# Tuning a minibinder against HypA, substitution by substitution

The target is HypA, a bacterial nickel metallochaperone involved in hydrogenase maturation.

Target sequence: MHESLLAKDTLDLILQEAKANKASKVLKAKVKIADTEDISIESFKFHLKNYAQGTIAEDMEIEIEFIQIPIVCNDCGNKFYVDSHFYVCENCGSQNTYLGAEEGITIEYIDVDIEEAKL

Starting minibinder, 63 residues: QPPLSPSNRERRAMLRILARRIRRARASRRIEPDPDSSGAVIRFPENLTRLLRLRRAYRAALQ

Computed backbone of the complex, before any changes:
């Protein structure tokens, strides 16, 4: 259950940060999933909701953004996207490239209730 | 407690480094009012998710 393990990990991080900020409830979580992940968004969301039962996140809205990871050329600065694992710069032909954003599953933000809402 | 293996000493050293880096990342968190609700938005710094996952991996390797 690849999606189940990833969902559990993601929920644990959400709860950890919510509690670190003394949140009474998690209202929403926005999660980015890189297009390099081989997962079902529907399955991931289902498991995330299941793991949230009985926690301060049990009623949270879950927003998932499926993102393309740009490839960045170190030699010319061009940013491009490919649908293969072959990362050659489209502008200058360099193979000196890197991923321009985090792969995997990242949490962008959580929306929480905090007893004192002033920041 | 039993003595740690040499590889476990290296893992515990990495965990101390990660604990410091996670504290720094959390100190850079921003809490913003949500204009559409009475709640607050906690934005994760770019690297926090990755740091937390790496710490979990090192903790698991100590077993």
């Amino acid at each position: 259950m690849h999606e189940s393990l990833l969902a559990k990990d993601t929920l644990d991080l959400i709860l950890q940060e919510a509690k670190a900020n003394k949140a009474s409830k998690v209202l929403k979580a926005k999660v980015k999933i890189a297009d390099t992940e081989d997962i079902s968004i529907e399955s991931f969301k289902f498991h995330l909701k299941n793991y949230a039962q009985g926690t301060i996140a049990e009623d949270m809205e879950i927003e998932i953004e499926f993102i393309q990871i740009p490839i960045v050329c170190n030699d010319c600065g061009n940013k491009f996207y490919v649908d293969s694992h072959f990362y050659v710069c489209e502008n200058c032909g360099s193979q000196n490239t890197y991923l321009g954003a985090e792969e995997g599953i990242t949490i962008e933000y959580i929306d929480v209730d905090i007893e004192e809402a002033k920041l | 407690q039993p003595p740690l293996s040499p590889s476990n000493r290296e893992r515990r050293a990495m965990l101390r480094i990660l604990a410091r880096r996670i504290r720094r990342a959390r100190a850079s968190r921003r809490i913003e009012p949500d204009p559409d609700s009475s709640g607050a938005v906690i934005r994760f710094p770019e690297n926090l998710t990755r740091l937390l996952r790496l710490r979990r991996a090192y903790r698991a390797a100590l077993q």

The site combines a helical surface, including target Asp9, Leu13 and Glu17, with a strand running from target Ile105 to Ile114. The binder pairs its own strand with that edge through backbone hydrogen bonds at Ala40, Ile42 and Phe44, while its second helix lies against the helical surface.

Every structure and binding outcome here is predicted, and none is measured. Each trial starts from the best design so far, called the parent, and only improvements carry forward.

## Trial 1: Ser38 to Gly, Phe44 to Ala

Replacing Ser38 with Gly and Phe44 with Ala lowers predicted affinity. Ser38, in a loop, only grazes target Asp113, whereas Phe44 rests against target Glu17, Ile107, Glu108 and Ile110. The variant cannot be placed reliably. Losing the ring is a plausible cause, though glycine may also loosen the loop.

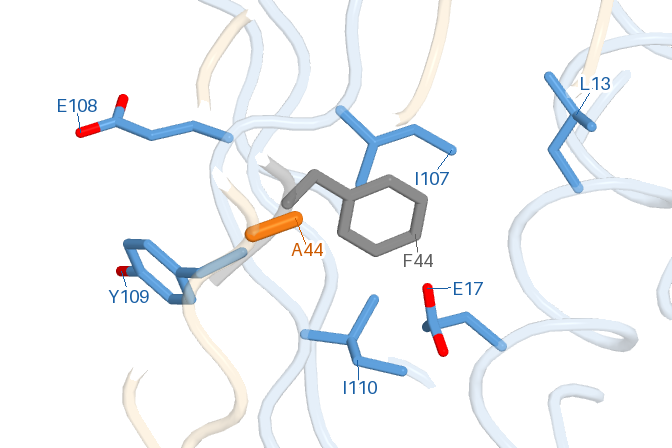
Phe44 to Ala near target Glu17, Ile107 and Ile110, with the old side chain gray, the new one orange and target residues blue. Here and below, any dashes link polar atoms that lie close in one sampled model; the text counts only contacts that most of the models share.

## Trial 2: Val41 to Arg

With Val41 changed to Arg, the design is more likely to bind, by the model. Valine at this strand position touches target Tyr109. Arginine keeps that contact, adds a hydrogen bond to the tyrosine and forms a salt bridge with target Asp111. These gains apparently outweigh the nearby positive charge of target Lys28. Arg41 carries forward.

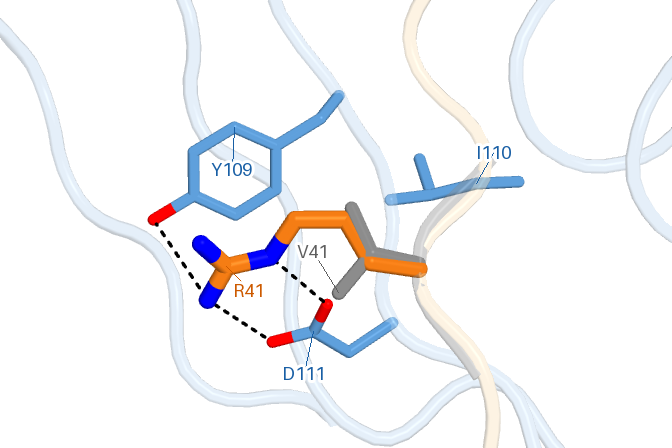
Val41 to Arg beside target Tyr109 and Asp111.

## Trial 3: Arg56 to Met

Changing Arg56 to Met leaves predicted affinity about level. This second-helix position trades salt bridges with target Asp9 and Asp12 for contact with target Leu13, and binder Arg53 also loses its bridge to target Asp9. Nonpolar packing may offset the lost charge pairs.

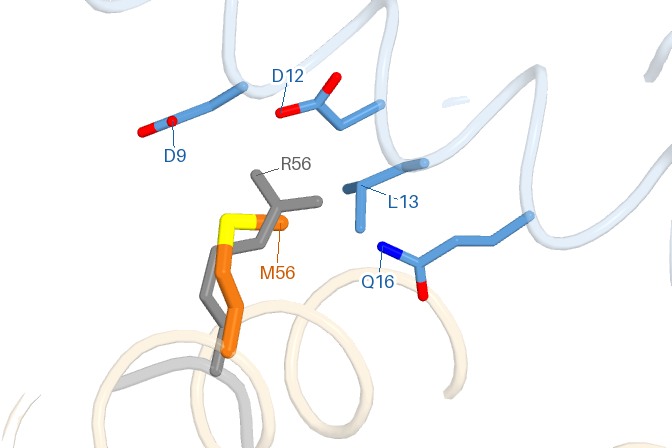
Arg56 to Met near target Asp9, Asp12 and Leu13.

## Trial 4: Leu52 to Tyr, Arg53 to Gln

Leu52 to Tyr with Arg53 to Gln makes little difference to predicted affinity. Tyrosine keeps leucine's contact with target Leu13 and hydrogen-bonds to target Gln16 and Glu17. Glutamine retains a hydrogen bond to the backbone of target Ile105 but gives up the bridge to target Asp9. Gains and losses may cancel.

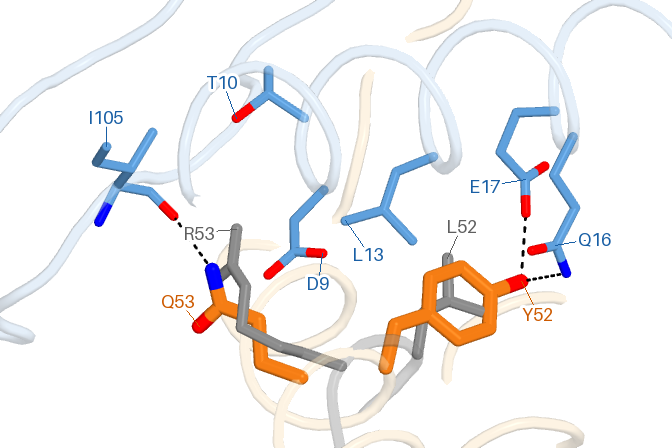
Leu52 to Tyr and Arg53 to Gln among target Asp9, Leu13, Gln16 and Glu17.

## Trial 5: Arg29 to Lys, Ile42 to Phe

When Arg29 becomes Lys and Ile42 becomes Phe, predicted affinity falls. In the parent, loop residue Arg29 hydrogen-bonds to target Asn21, and Ile42 fits against target Asn21, Ile110 and Val112. No dependable complex emerges for the variant. The ring may crowd the paired strands, but neither substitution is tested alone.

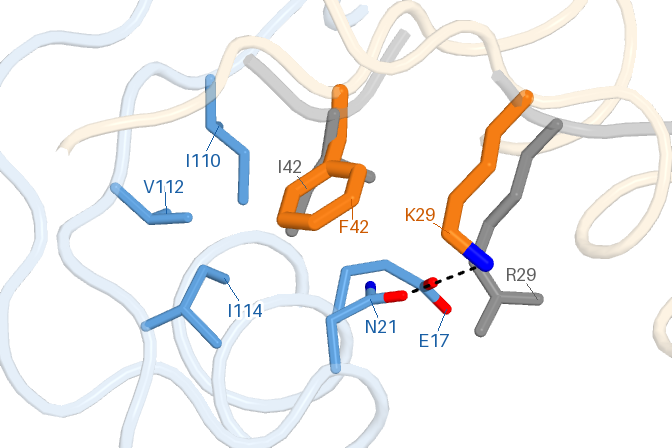
Arg29 to Lys and Ile42 to Phe near target Asn21, Ile110 and Val112.

## Trial 6: Arg29 to Ile

Substituting Ile for Arg29 raises predicted affinity. The hydrogen bond to target Asn21 disappears, and isoleucine merely brushes target Glu17. Binder Leu52 also loses contact with that glutamate, and binder Arg53 loses its bridge to target Asp9. The contacts do not explain the gain. Ile29 joins Arg41 in the parent.

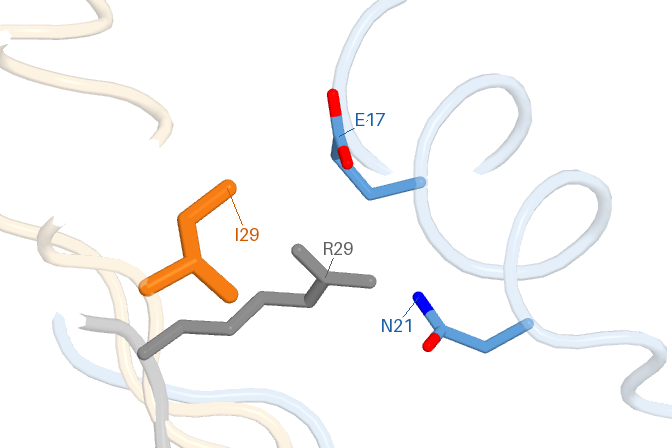
Arg29 to Ile beside target Glu17 and Asn21.

## Trial 7: Pro45 to Ala

Pro45 to Ala makes the design less likely to bind, by the model. Neither residue holds a steady target contact, and binder Arg50 even gains one with target Glu102. Proline's rigidity may help shape the loop between the strand and the second helix.

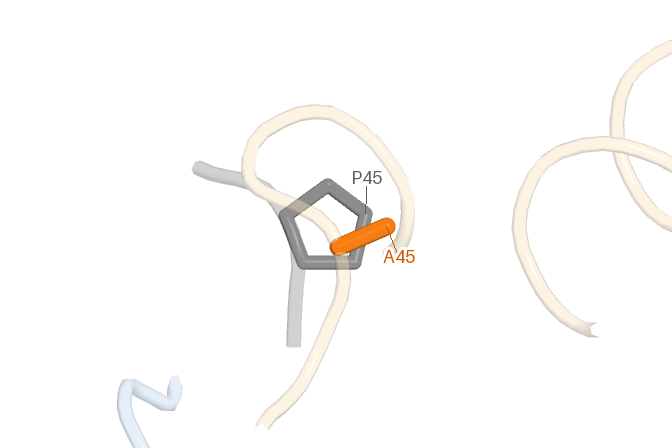
Pro45 to Ala, with no target residue close enough to draw.

## Trial 8: Arg43 to Asn, Phe44 to Trp

Together, Arg43 to Asn and Phe44 to Trp reduce predicted affinity. Position 43 only skims target Glu108 and Tyr109, before and after. Tryptophan keeps most of phenylalanine's neighbors, gaining target Leu13 and losing target Tyr109. These small shifts leave the cause unclear.

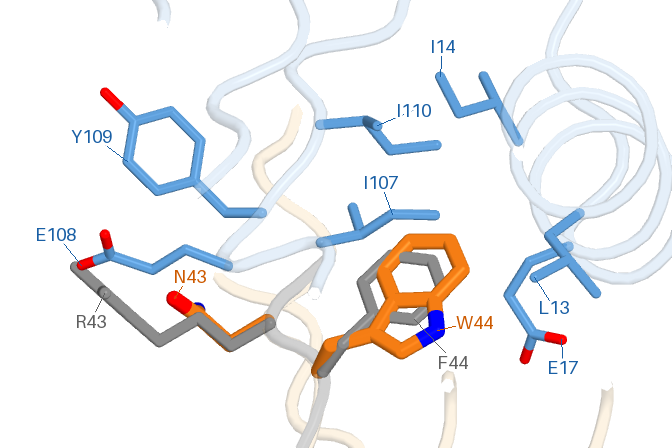
Arg43 to Asn and Phe44 to Trp near target Leu13, Glu108 and Tyr109.

## Trial 9: Arg41 to Val, Arg56 to Ala

With Arg41 returned to Val and Arg56 changed to Ala, predicted affinity falls sharply. Their respective salt bridges to target Asp111 and Asp9 vanish, and binder Asp34 now sits near the like-charged target Asp111. Trial 2 suggests that losing Arg41 matters, although Ala56 may contribute.

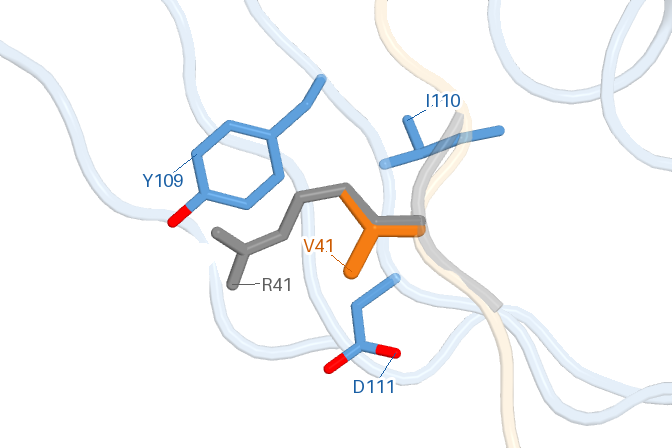
Arg41 to Val beside target Tyr109 and Asp111.

## Trial 10: Phe44 to Gln, Arg56 to Phe

Combining Phe44 to Gln with Arg56 to Phe lowers predicted affinity. Glutamine hydrogen-bonds to target Glu17 but loses packing against target Glu108, Tyr109 and Ile110. Phe56 finds no lasting contact to replace the bridge to target Asp9. Either loss could matter.

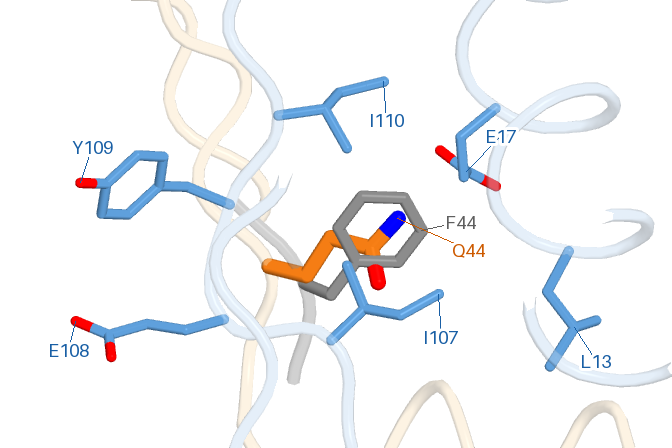
Phe44 to Gln near target Glu17, Ile107 and Ile110.

## Trial 11: Phe44 to Ile, Thr49 to Ser

After Phe44 to Ile and Thr49 to Ser, the design is about as likely to bind, by the model. Isoleucine reaches fewer neighbors but still meets target Glu17 and Ile107. Position 49, in the second helix, touches the target lightly either way. A smaller hydrophobic side chain seems tolerable at 44, though the parent stays unchanged.

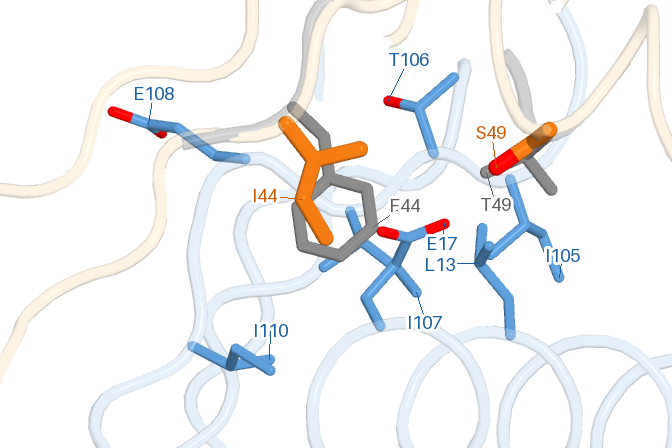
Phe44 to Ile and Thr49 to Ser near target Glu17, Thr106 and Ile107.

## Trial 12: Phe44 to Asn

Phe44 to Asn, on its own, sends predicted affinity steeply down. The parent's ring spans from target Glu17 on the helix to target Ile107 and Ile110 on the strand, while the variant has no trustworthy bound arrangement. A short polar side chain probably cannot cover this largely nonpolar patch.

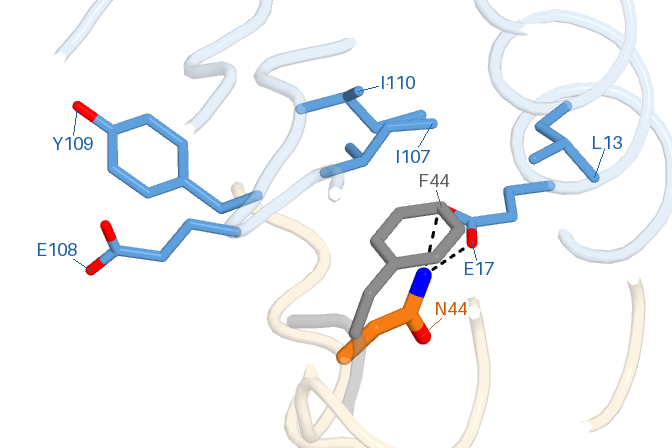
Phe44 to Asn among target Glu17, Ile107 and Ile110.

## Trial 13: Ala40 to Thr, Leu52 to Asp

Ala40 to Thr with Leu52 to Asp makes the design far more likely to bind, by the model. Threonine keeps the backbone hydrogen bond to target Val112 and adds packing against target Ile114. Aspartate, like leucine, touches target Leu13. Elsewhere, binder Arg43 gains contact with target Tyr109, and binder Thr49 with target Ile105, while binder Arg56 loses its bridge to target Asp9.

Threonine's branched side chain suits strands and may steady the pairing, but the gain cannot be assigned to either substitution. Both carry forward.

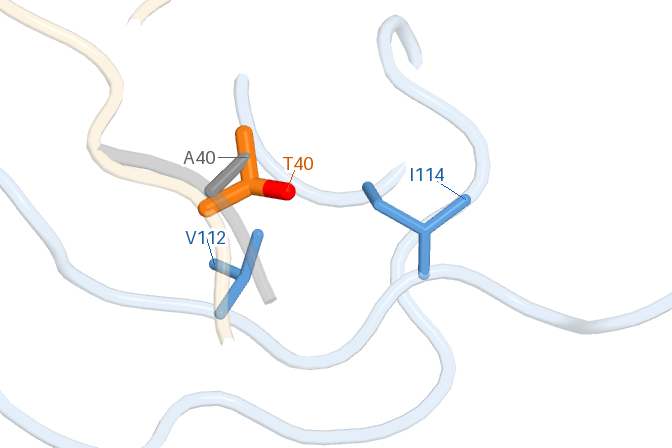
Ala40 to Thr beside target Val112 and Ile114.

## Trial 14: Phe44 to Trp

Tried alone, Phe44 to Trp causes a large fall in predicted affinity. Both rings meet target Leu13, Glu17, Ile107 and Ile110, and the backbone bond to target Glu108 persists. The contacts offer no explanation, though the larger ring may strain the fit.

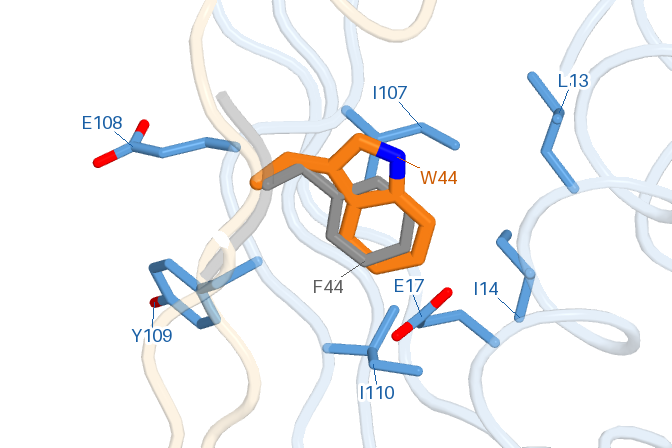
Phe44 to Trp among target Leu13, Glu17, Ile107 and Ile110.

## Trial 15: Thr49 to Asn

When Thr49 becomes Asn, predicted affinity drops. Threonine lies against target Leu13, Ile105 and Thr106 and hydrogen-bonds to the backbone of target Ile107. Asparagine adds a bond to the backbone of target Ile105 but leaves target Leu13, which binder Leu48 now contacts. The extra bond may not repay the cost of burying an amide.

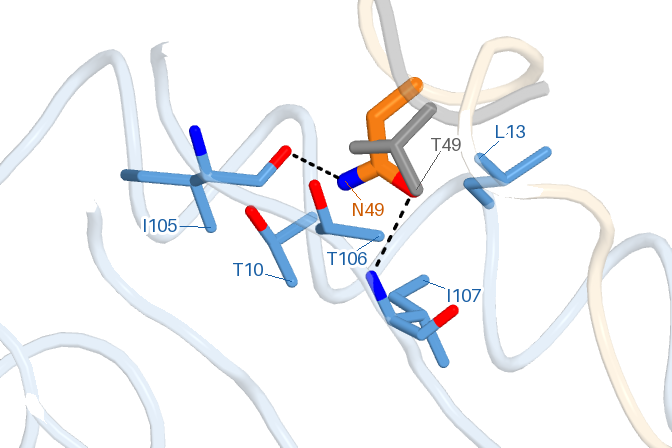
Thr49 to Asn near target Leu13, Ile105 and Ile107.

## Trial 16: Leu48 to Ala

Shortening Leu48 to Ala leaves the design much less likely to bind, by the model. Leucine makes only glancing contact with target Leu13 and Glu17, yet the variant cannot be positioned with confidence. Leu48 may instead help hold the second helix in place.

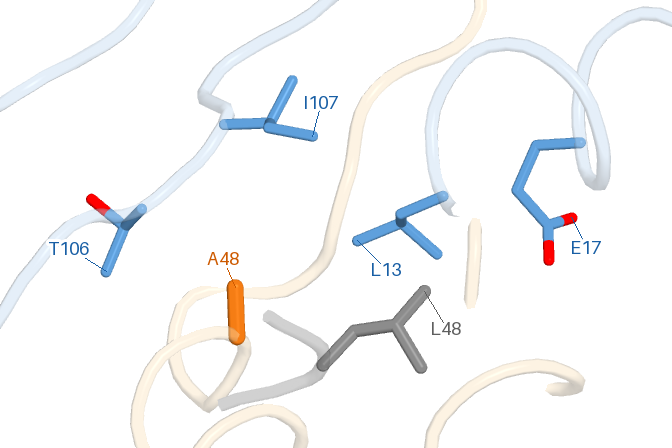
Leu48 to Ala near target Leu13 and Glu17.

## Trial 17: Phe44 to Trp, Asn47 to Gly

Pairing Phe44 to Trp with Asn47 to Gly cuts predicted affinity sharply. Tryptophan exchanges target Leu13 for target Tyr109, and position 47 shifts its faint contact from target Glu102 to target Thr106 and Ile107. Binder Leu48 gains contacts, but binder Arg26 loses its bridge to target Glu17, and binder Ile42 parts from target Val112. Given trial 14, tryptophan could account for the fall, and glycine does not rescue it.

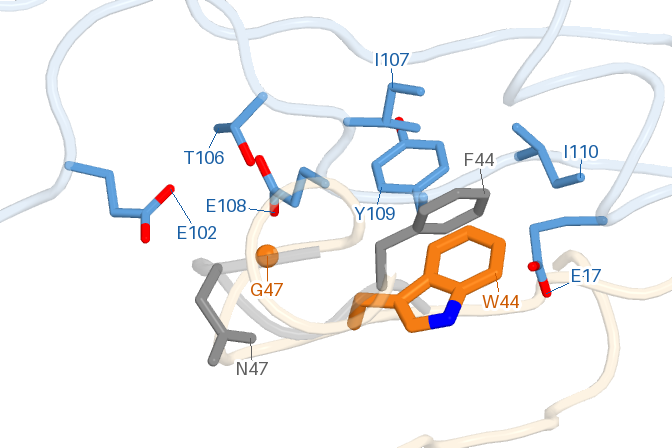
Phe44 to Trp and Asn47 to Gly near target Glu17, Thr106, Ile107 and Tyr109.

## Trial 18: Glu46 to Gln

With Glu46 changed to Gln, predicted affinity holds roughly steady. Either loop residue scarcely reaches target Glu102 and Thr106, which may be why removing the charge matters little. Binder Arg56 regains its bridge to target Asp9 without evident benefit, and the parent stands.

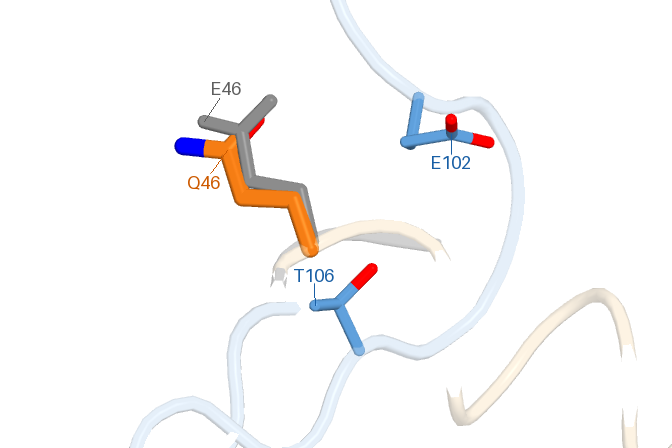
Glu46 to Gln near target Glu102 and Thr106.

## The resulting design

The best design comes from trial 13 and carries Arg29 to Ile, Ala40 to Thr, Val41 to Arg and Leu52 to Asp. Its predicted affinity is far above that of the starting design, and its interface is modelled with confidence.

Final sequence: QPPLSPSNRERRAMLRILARRIRRARASIRIEPDPDSSGTRIRFPENLTRLDRLRRAYRAALQ

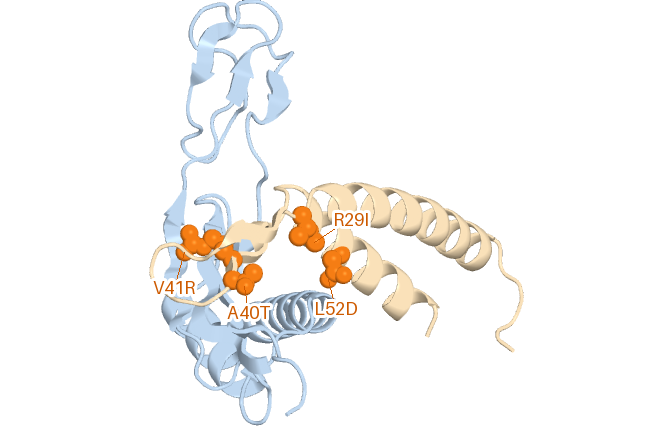
The final complex, with the target pale blue, the binder pale orange and side chains that differ from the start as orange spheres.

## What HypA wants from a binder

The predictions favor a binder strand paired with target Glu108, Ile110 and Val112. Along it, they favor arginine at 41, reaching target Tyr109 and Asp111, and a moderately sized hydrophobic residue at 44, between the target's helix and strand. Phenylalanine serves there, and isoleucine appears tolerable. Ile42 supplies further nonpolar packing.

Off the strand, the predictions favor isoleucine over arginine at 29, along with keeping Pro45, Leu48 and Thr49. Thr40 and Asp52 are supported only as a pair. Salt bridges to target Asp9 appear dispensable.

The changes to avoid, by the model, are tryptophan or a small or polar residue at 44, asparagine at 49, and alanine at 45 or 48, even though those last two positions hardly touch the target.